# Side-chain changes in a minibinder against serine acetyltransferase

The starting design was a 76-residue minibinder with two helices, modelled with its first helix lying against bacterial serine acetyltransferase. Every structure and binding outcome described here was computed, and nothing was measured.

Target sequence: MTFKEILLESRQNYTKKSKIVVLIFRFSTYYTSSNIFKKLIGAVFICLNTIINEFFFSVEIPHTTKIGKGLKIWHPHGIVINKGCIIGNNFEIRHNCTCGANKLAIPNKFLIGDNVSMGVNSCILGDDIRIGDNVLVGAGVILMSSVLSNHYVIGNKPIIKVLKDRS

Starting binder: HHPDYYDPYYESRWRRLLEGFQHLYAVLRELAAAGFGSPRLERIIRIVKELIPFVRPIAPEADEAMEAARERRRQQ

Predicted starting complex, target first:
């Protein structure tokens, strides 16, 4: 992404914290540039991506994670994205979400399409997961299977019962 | 007879911090070698180099457990 595109992506985020987190992550990806000055910017922001985003905000998105343009982080805390994820454009993620957390993860097994949105406290977990384009993952959903494009995912309704005294 | 499991995508934040300083050191050295050297740049390089030992993980439990598992497997 160009410098101007990074600034525009950051501005599309809704809070100062989110703008900072996305900006730091994007500049950290510059370390792979062949331009030594961009590479220097990248190296500085890799340090900030760890110190500020991970230690201070609890947002873990490694600088090698492949995420398309238009990243939006609604509330930048409690987020983990495995570096093996390949994510398309206009990805939206809310707080307390996890993508691809797996102790035995096989590389390049998490493919997420364009215009995917993750609701609060949602997870996409597994070894060979493919999420299509235009997918909405509902709040609190633990998704462990692939989803075709143009679908939404919701969990079961909670069971509501009368509270028994003295049971 | 269980193969050692190792998640190559699992990294502690301390290891990512260590990698960050190592990357910064390497790029600053490249900059000096490319003709941008100065007394100030050399001072910055020295500071970054001296910080690396302080951010190295004190007890990288995942790595130590992985090495221990590999050693146990070799002894079988």
């Amino acid at each position: 992404m160009t410098f101007k595109e990074i600034l525009l992506e950051s501005r599309q985020n809704y809070t100062k914290k989110s703008k900072i987190v996305v900006l730091i992550f994007r500049f950290s990806t510059y370390y792979t540039s062949s331009n030594i000055f961009k590479k220097l910017i990248g190296a500085v922001f890799i340090c900030l991506n760890t110190i500020i985003n991970e230690f201070f905000f609890s947002v873990e998105i490694p600088h090698t994670t492949k995420i398309g343009k238009g990243l939006k982080i609604w509330h930048p805390h409690g987020i983990v994205i495995n570096k093996g994820c390949i994510i398309g454009n206009n990805f939206e993620i809310r707080h307390n979400c996890t993508c691809g957390a797996n102790k035995l993860a096989i590389p390049n097994k998490f493919l997420i399409g364009d215009n995917v949105s993750m609701g609060v406290n949602s997870c996409i977990l597994g070894d060979d997961i493919r999420i299509g384009d235009n997918v909405l993952v509902g709040a609190g959903v633990i998704l462990m299977s692939s989803v075709l494009s143009n679908h939404y995912v919701i969990g079961n309704k909670p069971i509501i019962k009368v509270l028994k005294d003295r049971s | 007879h269980h193969p050692d499991y190792y998640d190559p995508y699992y990294e502690s934040r301390w290891r990512r911090l260590l990698e960050g300083f190592q990357h910064l050191y390497a790029v600053l050295r490249e900059l000096a070698a490319a003709g941008f050297g100065s007394p100030r740049l050399e001072r910055i390089i020295r500071i970054v180099k001296e910080l690396i030992p302080f951010v190295r993980p004190i007890a990288p439990e995942a790595d130590e457990a992985m090495e221990a598992a590999r050693e146990r497997r070799r002894q079988q």

Along that helix, binder W14, L17, F21, L24, V27, L28 and L31 covered a largely hydrophobic stretch of the target running from F55 to I36. Binder R16 formed salt bridges with target E54 and E60, binder E11 and E30 paired with target K83 and K39 respectively, and binder H23 hydrogen-bonded to target Y31. Each step changed the binder, starting from the best design so far, and was judged against that design.

## Step 1: D7E and G20A

Together, D7E and G20A improved predicted binding, and both were kept. In the first helix, G20 had only grazed the target, whereas alanine packed against target I46 and C47. Loop position 7 stayed in marginal contact. The pose shifted, bringing binder Y6, Y9 and L17 against target N102, L104 and F55 respectively. The added methyl group plausibly filled a hydrophobic gap and steadied the helix, although neither change was tested alone.

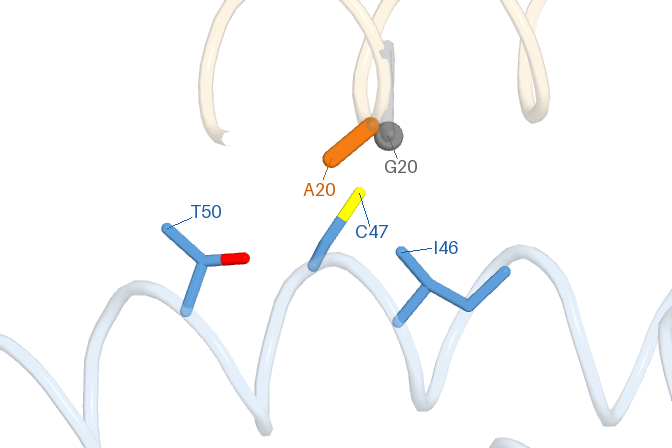
G20A, with the old residue in gray, the new side chain in orange and target I46, C47 and T50 in blue. Here and below, any dashes link polar atoms that lie close in one sampled model; the discussion ignores those that don't recur across predictions.

## Step 2: H23L and E30W

With H23L and E30W, predicted binding was far weaker, and the pair was discarded. Binder H23 had contacted target Y31 and I46, while binder E30 had lain against target I36 and paired with K39. The variant could not be placed reliably, so its contacts are unknown. Lost polar interactions or the bulk of tryptophan may have been responsible.

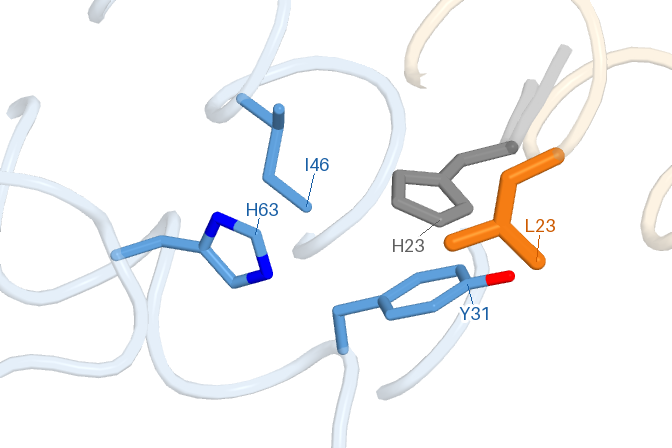
H23L, laid onto the earlier design's pose, with target Y31, I46 and H63.

## Step 3: R16M

R16M alone sharply reduced predicted binding and was rejected. The arginine had reached from the first helix to target E54 and E60, and without it no dependable pose emerged. Methionine is long but uncharged, which suggests that this acidic patch calls for a positive charge.

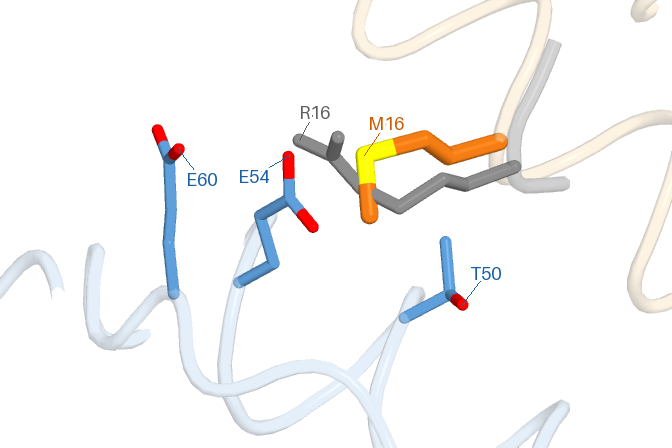
R16M beside target T50, E54 and E60.

## Step 4: F54R

The F54R variant outperformed the best design so far in silico and replaced it. Neither residue at this second-helix position made lasting contact with the target, so the contacts do not explain the gain.

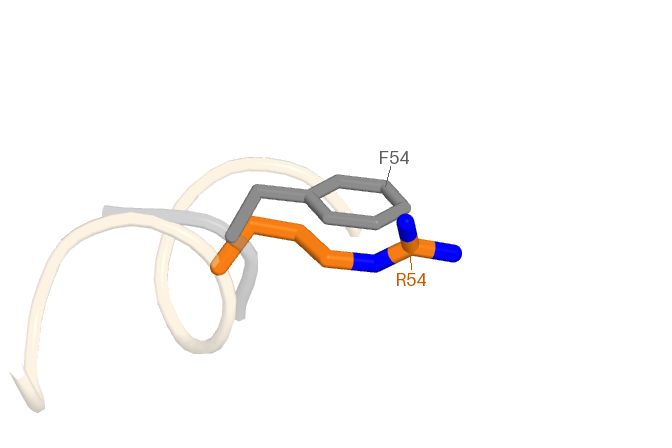
F54R, with no target residue near enough to draw.

## Step 5: R40E and K49A

R40E and K49A left predicted binding essentially unchanged and were not retained. Both removed positive charge from the second helix, at positions that did not engage the target before or after.

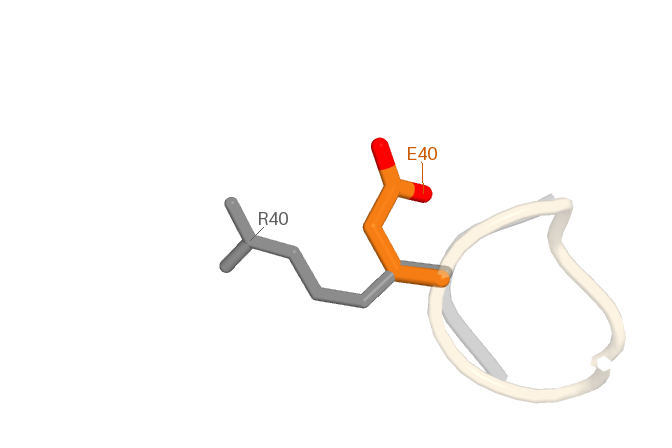
R40E, with no target residue within drawing range.

## Step 6: S12T and P60E

The combination of S12T and P60E was predicted to be helpful and was carried forward. Neither loop position 12 nor second-helix position 60 held a contact with the target. Elsewhere, binder Y6 and P8 gained packing against target M144 and G100 respectively, and binder Y9 gained a backbone hydrogen bond to target N82, while binder R13 lost its packing against target E54. An indirect resettling of the binder's N-terminal loop may account for the gain.

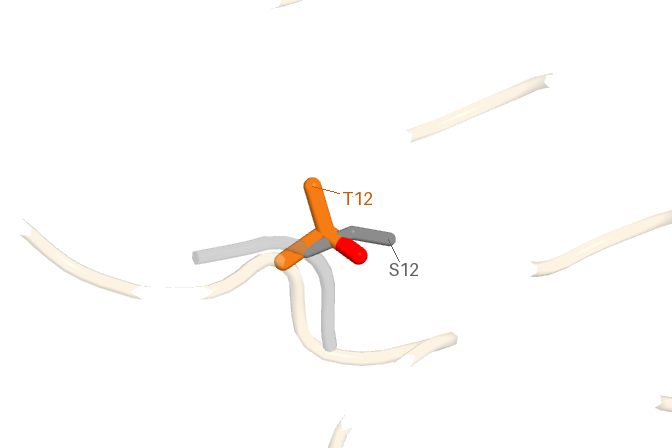
S12T, with no target residue close enough to show.

## Step 7: E7H and A34S

Predicted binding stayed level after E7H and A34S, so neither was adopted. Histidine, like glutamate, only brushed target N102, and serine gave up the faint contact of binder A34 with target I36, which binder E30 now packed against. Both changed positions appeared peripheral.

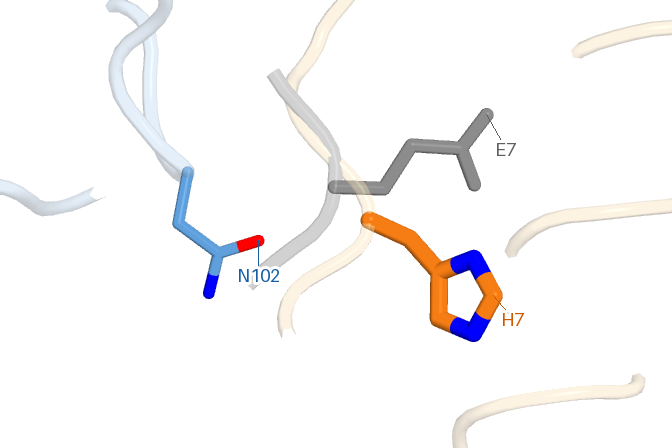
E7H near target N102.

## Step 8: R16E and L28I

The variant carrying R16E and L28I underperformed badly in silico and was dropped. In place of the salt bridges to target E54 and E60, binder E16 set a negative charge close to target E54. Binder position 28 only skimmed target L40 with either side chain. Charge reversal is the likelier cause, given that R16M had been damaging by itself.

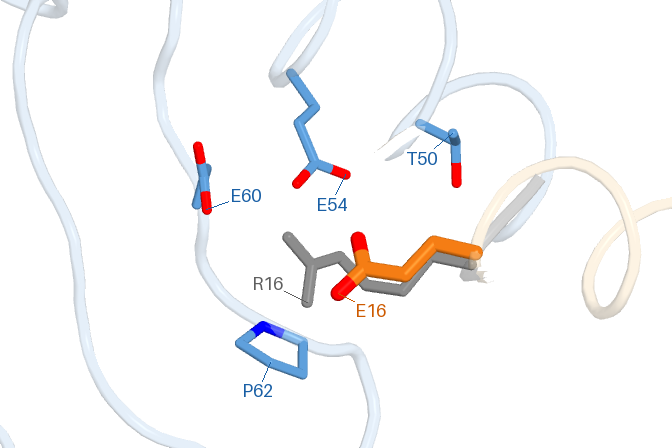
R16E with target T50, E54, E60 and P62.

## Step 9: E42D

E42D was predicted to be harmless, but offered no advantage and was not kept. It shortened an acidic second-helix side chain that had no regular partner on the target. Binder R13 regained its packing against target E54 without evident benefit.

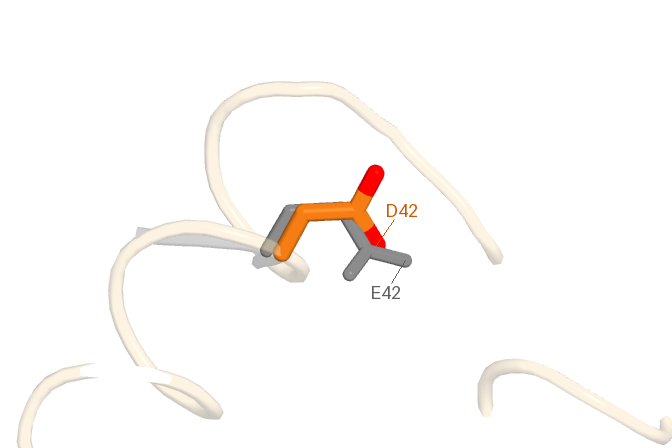
E42D, with no target residue near enough to appear.

## Step 10: P8S and H23M

P8S with H23M gave about the same predicted binding, and the pair was set aside. Serine lost the proline's packing against target G100 and L125, and binder Y9 lost its backbone hydrogen bonds to target N82 and A101. Methionine gave up the hydrogen bond to target Y31 but packed against Y31, I46 and H63. That bond therefore seems dispensable, although gains and losses may have cancelled, and its loss alone is unlikely to explain step 2.

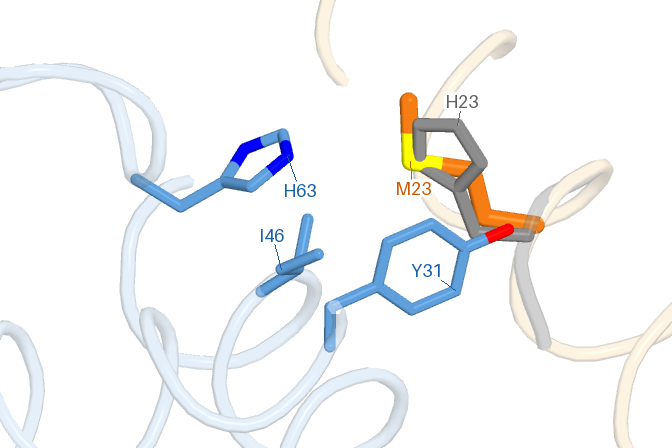
H23M among target Y31, I46 and H63.

## Step 11: E7D and R54F

The reversions E7D and R54F made little difference to predicted binding and were not adopted. Binder D7 formed a backbone hydrogen bond to target N102, and the loop traded contacts, losing the hydrogen bonds of Y9 while gaining packing against target V80 and L104. Binder F54 stayed out of the interface. The loop may have offset the loss of arginine, or the benefit seen in step 4 may have depended on context.

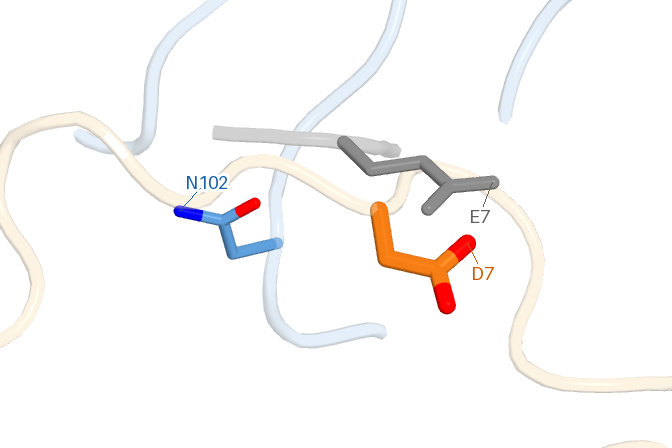
E7D next to target N102.

## Step 12: E7D and E50G

When E7D was paired with E50G, predicted binding was practically unchanged, and the best design so far stood. The backbone hydrogen bond from binder D7 to target N102 appeared again, with no net gain. Second-helix position 50 had no stable contact as either glutamate or glycine.

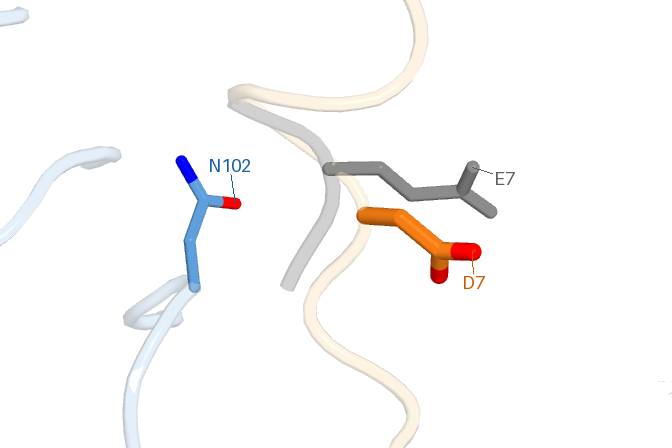
E7D and target N102.

## Step 13: G37A

G37A was expected neither to help nor to hurt, and was left out. This position lay in the loop between the binder's helices, where neither residue consistently met the target.

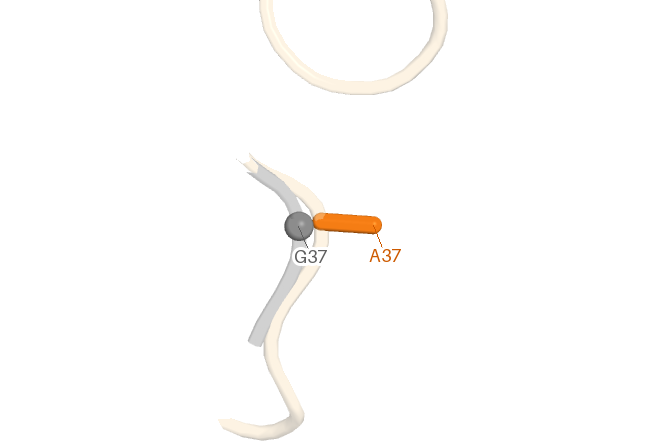
G37A, with no target residue close enough to draw.

## Step 14: P8T and L31H

Predicted binding was weaker with P8T and L31H, and both were rejected. Threonine kept contact with target G100 but lost L125. Binder L31 had packed against target I36 and F37, whereas histidine met I36 and L40. Because other replacements of P8 were tolerated, a polar ring in this hydrophobic patch is the more probable cause, though it was not isolated.

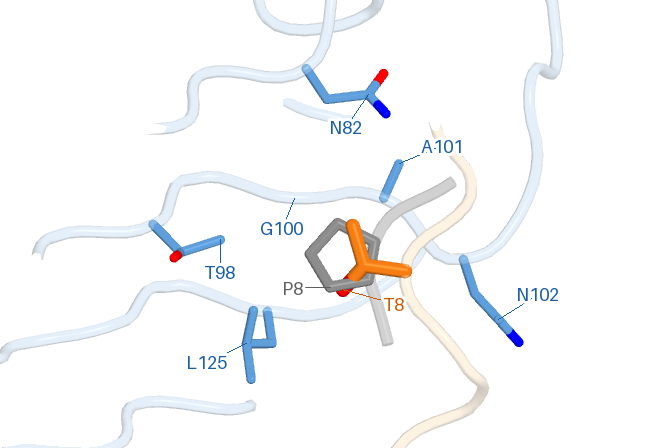
P8T with target N82, T98, G100, A101, N102 and L125.

## Step 15: R29E and E64A

R29E and E64A were roughly neutral for predicted binding and were not carried forward. The positions, one in each helix, formed no persistent contact with the target, which may be why their charges mattered little.

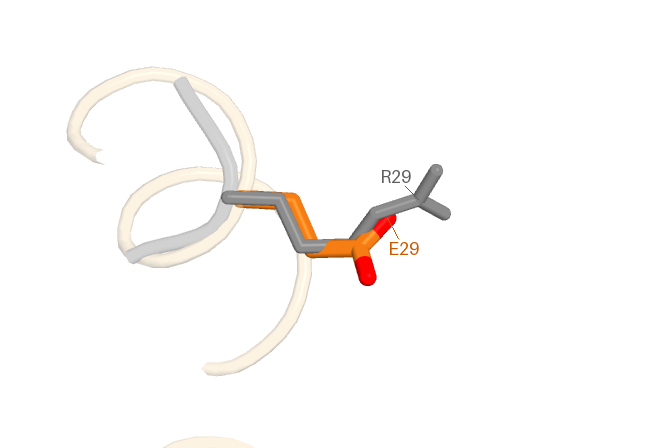
R29E, with no target residue in drawing range.

## Step 16: P8Q and Y9R

The P8Q and Y9R variant roughly matched the best design so far in silico and did not replace it. Glutamine packed against target V80 and A101 instead of G100 and L125. Arginine only grazed target N102 and L104, losing the tyrosine's backbone hydrogen bonds and its packing against target K103 and L104. Binder R13 also took over from R16 in packing against target E54. The loop thus appeared able to sit in several comparable ways.

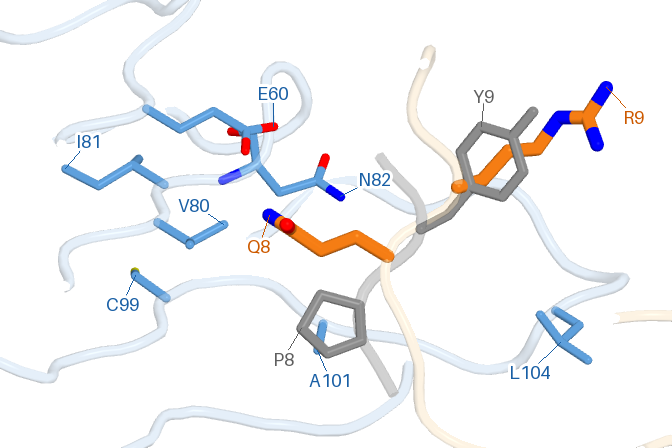
P8Q and Y9R with target residues including V80, N82, A101 and L104.

## The resulting design and what the target favors

The best design overall came from step 6 and carried D7E, S12T, G20A, F54R and P60E. Its predicted binding was far stronger than that of the start, and its interface was modelled with confidence.

Final binder: HHPDYYEPYYETRWRRLLEAFQHLYAVLRELAAAGFGSPRLERIIRIVKELIPRVRPIAEEADEAMEAARERRRQQ

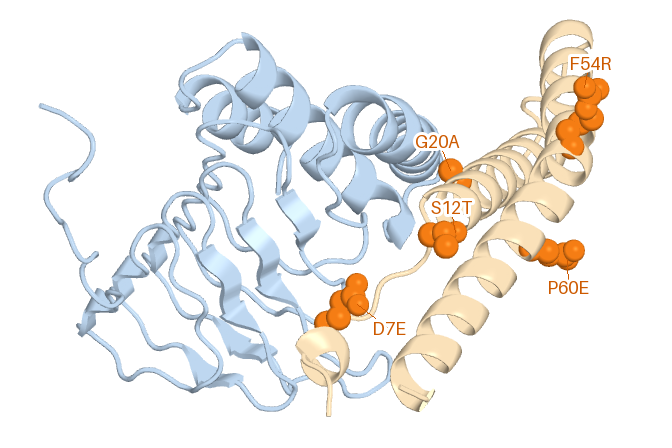
The final complex, with the target in pale blue, the binder in pale orange and the side chains that differ from the start as orange spheres.

The predictions favor a first helix that presents a hydrophobic face to the target. Binder W14 and L17 covered target F55, binder A20, F21 and L24 gathered around target C47, and binder V27, L31 and the adjoining F36 covered target I36, F37 and L40. Most of these binder residues were never varied, but paired changes point to alanine over glycine at position 20 and a nonpolar side chain at 31.

The clearest preference is for a positive side chain at binder position 16, where arginine faced target E54 and E60. Position 23 accepted histidine or methionine against target Y31 and I46, and glutamate at 30 is the cautious choice opposite target K39. The N-terminal loop and second helix tolerated many changes. The predictions argue against neutralizing or reversing the charge at 16, combining leucine at 23 with tryptophan at 30 and, more tentatively, placing a polar residue at 31.